# Redesigning a minibinder for SoxY

The target is the sulfur compound-chelating protein SoxY from Methylococcus.

Target sequence: MNETASRRRFLLIALRRAAALGLFRAAAAYGKDTDPTSYDGVLRALTGGRTPEASGELVLDVPDSAENGAIVPVTLASRIDRTAALHLLVVHNPRPLAASFSFLDGAVPSVSFRIKMNESSEVVALAEAGGRLYWTRKQVRVAVGGCG

Starting binder: GIEINFPGHNAEFEFPTKGPDNPNSFFIGDPNDATPEERREAVREMAESLPPEQRERYLRLAERYLAAVERGSTTFTMSAEELALLNEIRAQQ

In silico complex, binder last:
Amino acid sequence: MNETASRRRFLLIALRRAAALGLFRAAAAYGKDTDPTSYDGVLRALTGGRTPEASGELVLDVPDSAENGAIVPVTLASRIDRTAALHLLVVHNPRPLAASFSFLDGAVPSVSFRIKMNESSEVVALAEAGGRLYWTRKQVRVAVGGCG
Amino acid sequence: GIEINFPGHNAEFEFPTKGPDNPNSFFIGDPNDATPEERREAVREMAESLPPEQRERYLRLAERYLAAVERGSTTFTMSAEELALLNEIRAQQ
Repeated sequence: MNETASRRRFLLIALRRAAALGLFRAAAAYGKDTDPTSYDGVLRALTGGRTPEASGELVLDVPDSAENGAIVPVTLASRIDRTAALHLLVVHNPRPLAASFSFLDGAVPSVSFRIKMNESSEVVALAEAGGRLYWTRKQVRVAVGGCG
Repeated sequence: GIEINFPGHNAEFEFPTKGPDNPNSFFIGDPNDATPEERREAVREMAESLPPEQRERYLRLAERYLAAVERGSTTFTMSAEELALLNEIRAQQ
């Protein structure tokens, strides 16, 4: 009798994991087949052919100018419902994808980190939410470049 | 939870600490700027400044983070509760 109940619980757990893997598969398009030095290539891999929409619900808090490009503070937050991932790109860095964050199990999508910027550049935040893409961007001037 | 990925080693997570030099920066410096001992001291100083209910949770998370930094990891994972703790601490500063 107890074996049948255990098999049903195992099947329910397996089904939930398979659904999570499906969502993770879409977020994992960026990988070893992507040229990490090409902004257009990285963006294409992250978007997967989807066109991002501008959104004020995606908050990119980064200074207008930084004296030292080796230490540029960033706060990235999303108010978009069901945000599953956030990405930060620095267009003119040698490796434009600076950071990726994946959110599971109700984690609030708000993170603070530092980046290195090789030179003045547009900084692009990209959010994946509900199967759609959203973005915002800001020009950041850097007086002394940090190796990125 | 959350998975953090810094694929080019050109970013680092802003882990709240008390640094001796820059109170506006509550982060562990890049791996080449601070010794492991300096990082642990910054973590201890932050923990002492926290309310007791946050202190033990902060220290457990900080130890895992420092170990990942010392390994040169490009990824780090936190639970939703751990991320919320850091966001609470950041908002208190």

All structures and binding effects here are computed predictions, not measurements.

## Design 1

In the starting binder, our first reference, Asn10Arg and Glu12Arg replace residues whose backbones hydrogen-bond to target Lys116 and Arg114, while Gly29Leu replaces one grazing Arg114. True or false: these changes cost binding?

True, predicted binding falls sharply. The binder shifts, and none of the three keeps a steady contact. The arginines may be repelled by this positive patch.

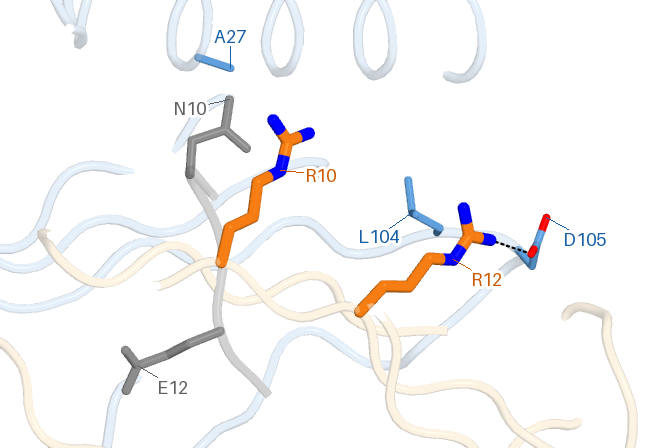
Asn10Arg and Glu12Arg (old side chains gray, new orange) appear with target Ala27, Leu104 and Asp105 (blue), the old binder overlaid on the new pose. These views use one predicted model apiece and draw its polar contacts as dashes; a bond that most other predictions lack is treated as absent in the text.

## Design 2

Gly8Asn alters a loop residue that brushes target Arg95, and Ile28Trp one without steady target contact. Do they leave binding intact?

Yes, and they are predicted to improve it, making this the reference. Asn8 rests against target Arg95 and hydrogen-bonds to the Leu97 backbone, while binder Pro7 reaches target Tyr30. Trp28 makes no lasting contact, so Asn8 is the likelier contributor, though it is not tested alone.

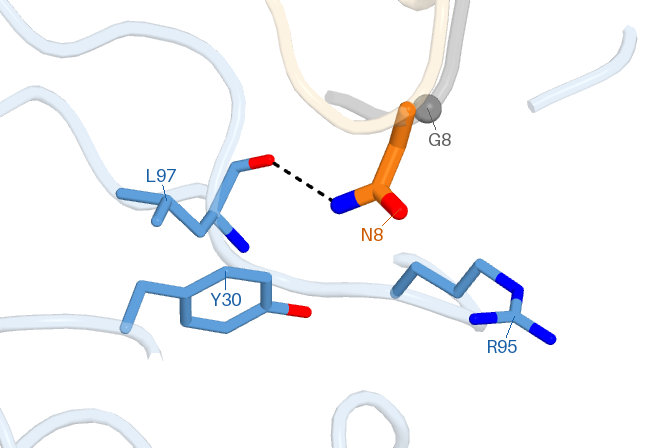
Gly8Asn is shown with target Tyr30, Arg95 and Leu97.

## Design 3

Glu3Asp and Asn5Thr alter first-strand residues paired with target Ser102 and Ser100, and Ala80Gly removes a methyl touching target Ala107. Would they make the binder better?

Probably not; predicted binding is worse. The strand pairing survives, but Gly80 loses its contact and binder Pro7 leaves target Tyr30. Glycine may also loosen the third helix.

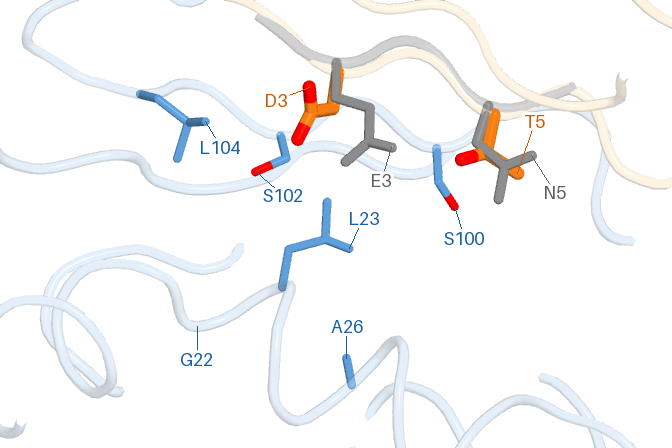
Glu3Asp and Asn5Thr appear with target Ser100, Ser102 and Leu104.

## Design 4

Phe6Ile removes a loop's aromatic ring from against target Ala99 and Phe101. What is the likely effect?

Likely no real change in predicted binding, so the reference stays. Ile6 only skims target Ala98 and Ala99, suggesting that the ring's packing is dispensable here.

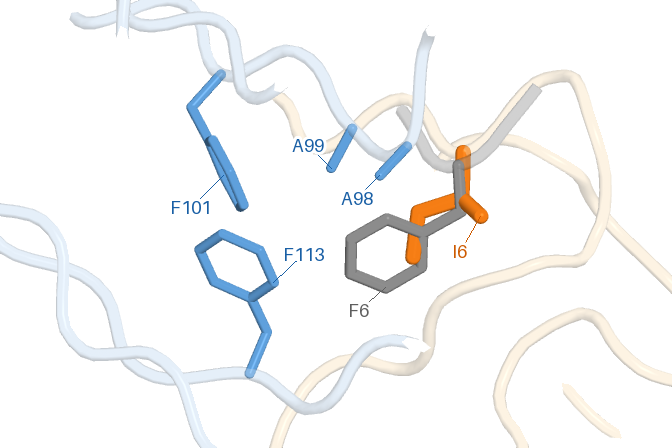
Phe6Ile is shown with target Ala98, Ala99, Phe101 and Phe113.

## Design 5

Phe27Lys replaces a residue grazing target Arg114, while Pro31Trp and Thr75Pro alter positions without steady target contact. Keep or toss?

Toss; modelled binding worsens greatly. None of the new residues engages the target, so contacts explain little. Lysine near arginine may be unfavorable, or Pro75 may disrupt its binder strand.

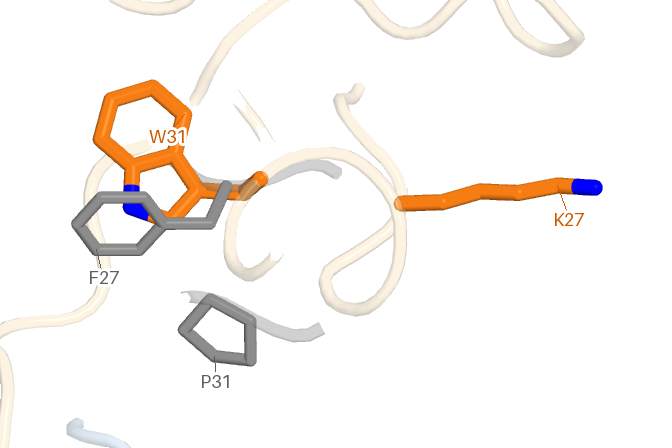
Phe27Lys and Pro31Trp are shown with the old binder overlaid on the new pose.

## Design 6

Ile2Tyr replaces a residue touching target Phe101 and Phe103, while Asn5Phe and Asn10Ala alter backbone partners of target Ser100 and Lys116. After these changes, does binding go down?

Yes, it is predicted to drop steeply. Both backbone pairings persist, Phe5 adds contacts with target Ala26 and Tyr30, and Tyr2 trades target Phe101 for Val111. The rings may be too bulky for the first strand, but no change is isolated.

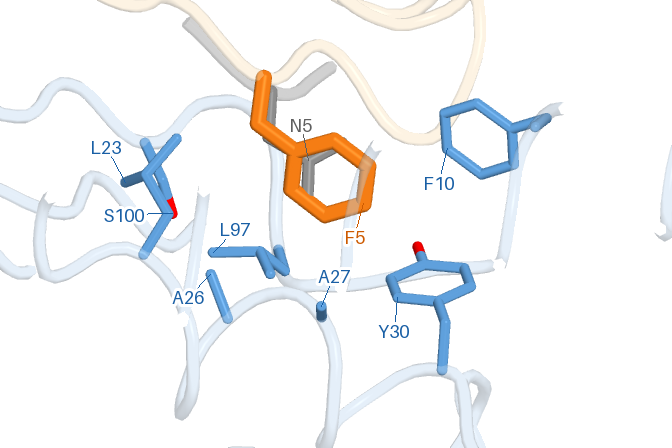
Asn5Phe appears with target Ala26, Tyr30 and Ser100.

## Design 7

Glu12Pro and Glu14Gln alter backbone partners of target Arg114 and Ser112, and Ser25Leu a residue brushing Arg114. True or false: binding suffers?

True, the predicted loss is large, and the binder cannot be placed reliably. Proline lacks the amide hydrogen used in strand pairing, making Pro12 a plausible cause.

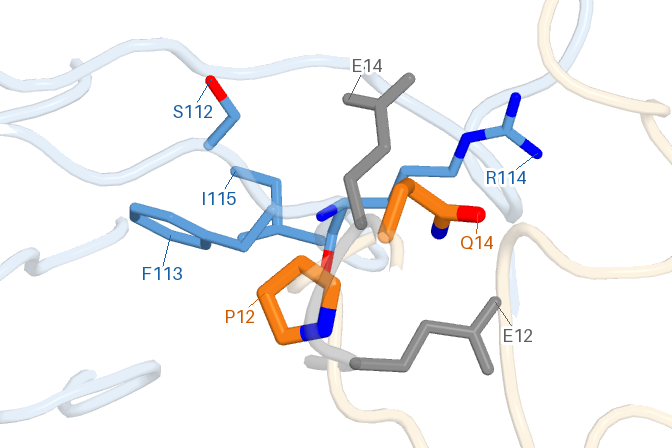
Glu14Gln and Glu12Pro are overlaid on the reference pose beside target Ser112, Phe113, Arg114 and Ile115.

## Design 8

Glu12Arg and Glu14Lys reverse two charges, the first beside target Arg114, the second against target Ser112 and Phe113. Do they leave binding intact?

No, they severely impair predicted binding. Arg12 retains its backbone pairing, but Lys14 loses its own and only grazes the target. Repulsion from target Arg114 is a likely reason, echoing the first design.

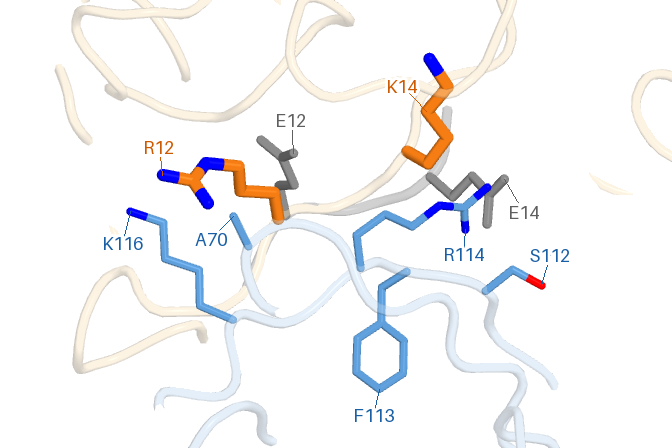
Glu14Lys and Glu12Arg appear with target Ser112, Phe113, Arg114 and Lys116.

## Design 9

Asn10Asp and Glu14Ala alter backbone partners of target Lys116 and Ser112, while Pro23Ile changes a residue without steady target contact. Would they make the binder better?

Probably, yes; predicted binding improves, and this becomes the reference. All three positions keep their contact patterns, and binder Phe27 gains target Ile71 and Lys116. Asp10 may complement the lysine's charge, while position 14 apparently needs no acid.

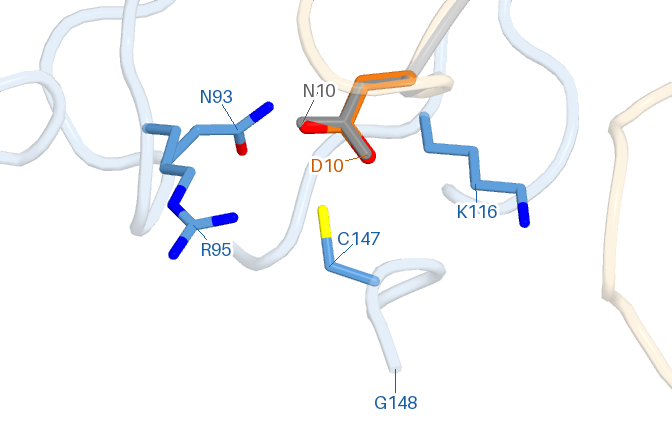
Asn10Asp is shown with target Asn93, Arg95 and Lys116.

## Design 10

Phe13Pro replaces a second-strand residue lying against target Val111. What is the likely effect?

A large loss in predicted binding. Pro13 leaves that contact and merely brushes target Ser112 through Arg114. It probably both removes hydrophobic packing and distorts the strand.

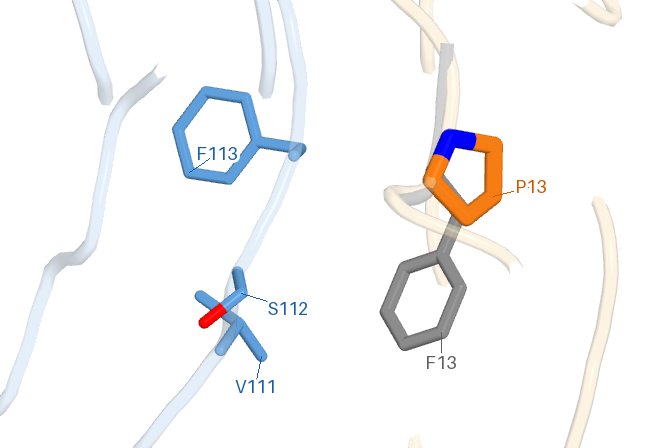
Phe13Pro appears with target Val111, Ser112 and Phe113.

## Design 11

Asn8Gln lengthens the side chain that touches target Arg95 and bonds to the Leu97 backbone. Keep or toss?

Toss; computed binding is much weaker. Gln8 still touches target Arg95 and now hydrogen-bonds to it, but loses the Leu97 bond. One extra methylene seems to carry the amide past its better partner.

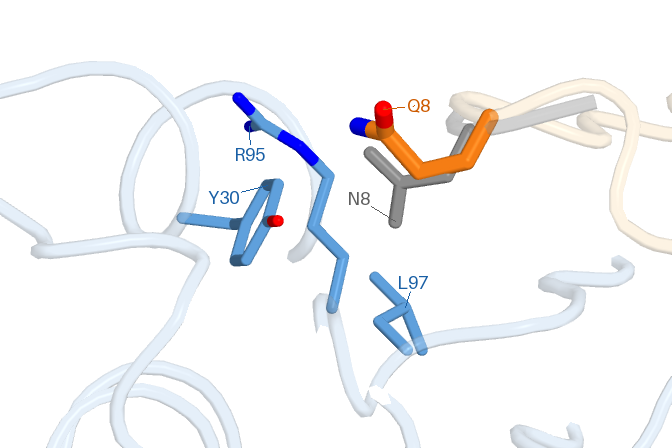
Asn8Gln is shown with target Tyr30, Arg95 and Leu97.

## Design 12

Pro7Glu alters a contact with target Leu97, Ala11Leu a residue grazing target Ala99 and Phe113, and Phe27Leu a ring against target Ala70, Ile71 and Arg114 through Lys116. Does binding go down afterward?

Yes, far down in the prediction, and no dependable complex emerges. Leu11 may crowd the interface while the other changes sacrifice packing, but their effects cannot be separated.

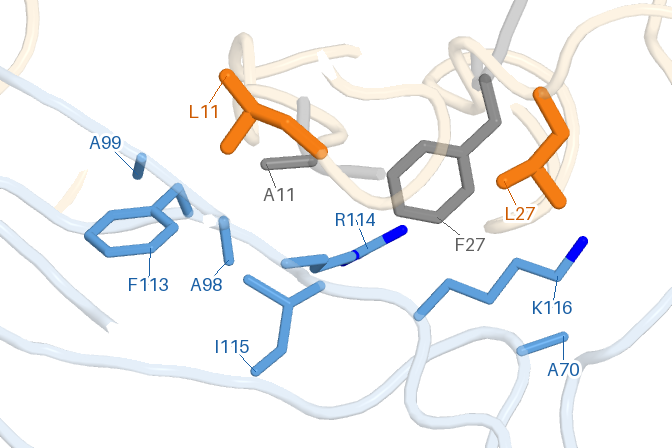
Phe27Leu and Ala11Leu appear with target Ala70, Ala99, Phe113 and Arg114.

## Design 13

Asn8Met removes the amide bonded to target Leu97, and Glu12Asn the charge forming a salt bridge with target Arg114. True or false: the pair costs binding?

True, predicted binding falls heavily, leaving the binder's placement uncertain. Methionine cannot reproduce that hydrogen bond, nor asparagine the salt bridge, and either loss could matter.

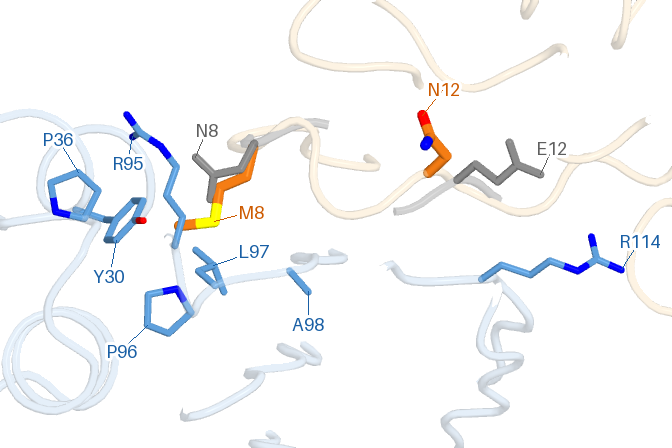
Glu12Asn and Asn8Met are shown with target Arg95, Leu97 and Arg114.

## Design 14

Ala11Ile enlarges a residue skimming target Ala99 and Phe113, Glu12Leu removes the acid paired with target Arg114, and Asn87Arg alters a helix residue grazing target Ser110. Does binding stay intact?

No, it is predicted to suffer greatly. Ile11 meets target Ala99, Phe101 and Phe113, and Arg87 bonds to target Val108, but binder Phe6 loses its packing and Ala14 its backbone pairing. Leu12 stays against target Arg114 without a salt bridge. The added bulk may displace existing contacts.

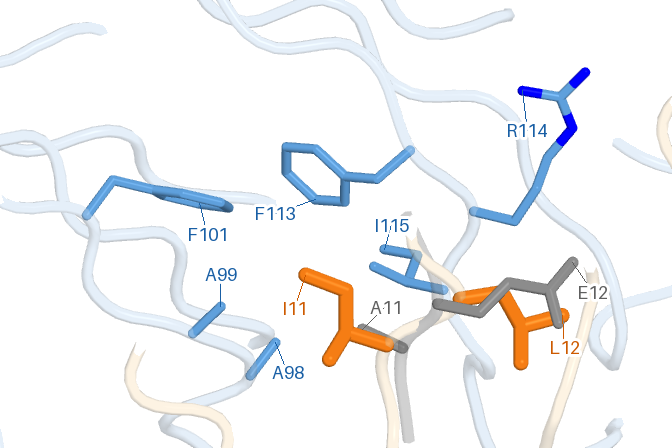
Ala11Ile and Glu12Leu appear with target Ala99, Phe101, Phe113 and Arg114.

## Design 15

Ile2Val trims a side chain resting on target Phe101 and Phe103. Would it make the binder better?

Probably, yes; modelled binding improves, giving a new reference. Val2 keeps only target Phe103, but binder Gly1, Leu83 and Asn87 gain contacts with target Asp105, Val111 and Ser110, respectively. The smaller residue may let the third helix settle closer.

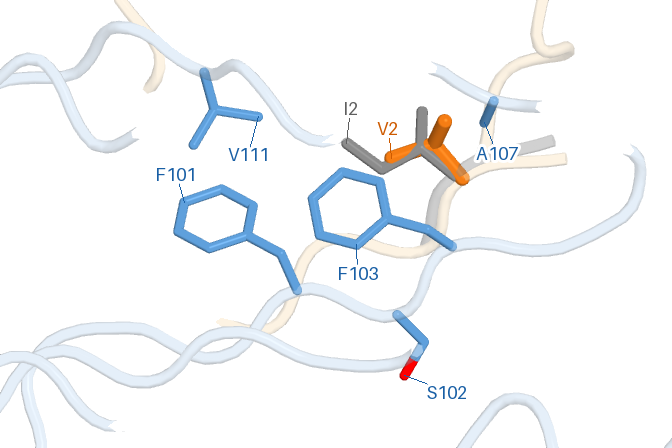
Ile2Val is shown with target Phe101, Phe103 and Val111.

## Design 16

Phe6Ile removes the ring against target Ala99 and Phe101, Asp21Phe an acid grazing target Arg114, and Asn87Phe an amide bonded to the target's Ser110 backbone. What is the likely effect?

A large predicted loss, with no trustworthy binding geometry. Phe6Ile alone is neutral in an earlier reference, so suspicion falls on the new phenylalanines or the combination.

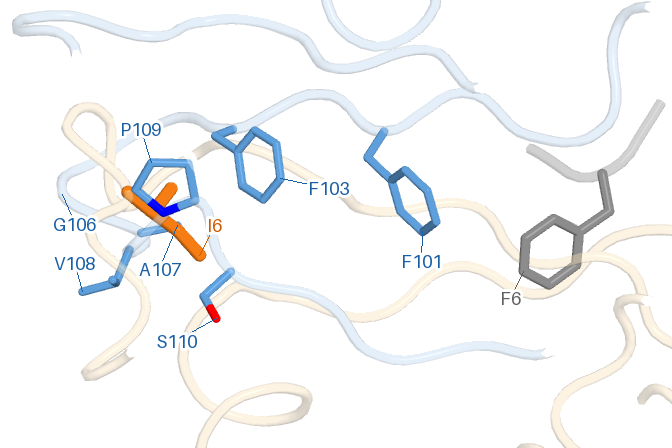
Phe6Ile is overlaid on the reference pose, with target Phe101, Phe103 and Ser110 drawn.

## Design 17

Leu83Trp enlarges a helix residue touching target Val111, while Pro31Trp and Met46Phe alter positions without steady target contact. Keep or toss?

Keep; predicted binding improves. Trp83 covers target Ala107 and Val111 and hydrogen-bonds to the Val108 backbone. Binder Asp30 gains a salt bridge with target Arg114, though binder Phe13 loses target Val111. Tryptophan's broad ring and hydrogen-bond donor seem to suit this site, but Trp31 and Phe46 could help indirectly.

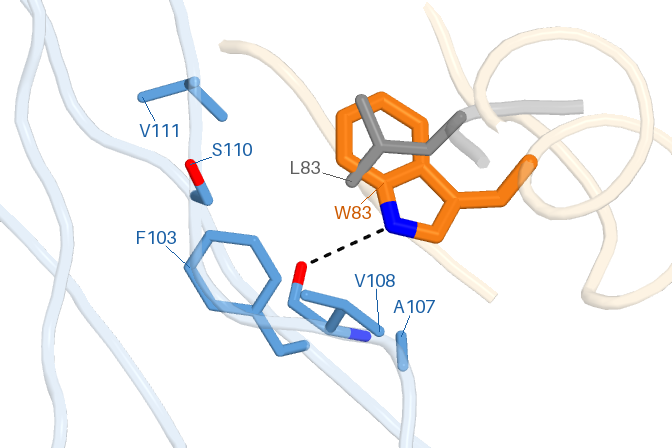
Leu83Trp appears with target Ala107, Val108 and Val111.

## What SoxY wants from a binder

Design 17 is the best overall, with predicted binding far better than the start. It carries Ile2Val, Gly8Asn, Asn10Asp, Glu14Ala, Pro23Ile, Ile28Trp, Pro31Trp, Met46Phe and Leu83Trp.

Final binder: GVEINFPNHDAEFAFPTKGPDNINSFFWGDWNDATPEERREAVREFAESLPPEQRERYLRLAERYLAAVERGSTTFTMSAEEWALLNEIRAQQ

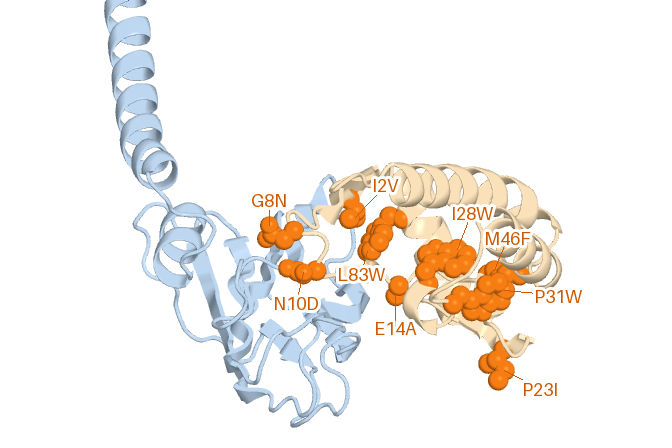
The final complex shows the target in pale blue and the binder in pale orange, with changed side chains as orange spheres.

The predictions favor backbone pairing along two target strands: binder positions 1, 3 and 5 with target Leu104, Ser102 and Ser100, and positions 10, 12 and 14 with target Lys116, Arg114 and Ser112. Binder Val2, Ile4, Phe6 and Pro7 add hydrophobic packing, with valine preferred at 2 and isoleucine alone tolerated at 6.

They also favor asparagine at binder position 8 to reach the target's Leu97 backbone. Combined changes suggest acids at 10 and 12 beside the target's positive patch, alanine at 11, phenylalanine at 27 and tryptophan at 83. They argue against positive charges near target Arg114 and Lys116, proline in the binder's second strand, longer side chains at 8, and extra bulk at 2 or 11.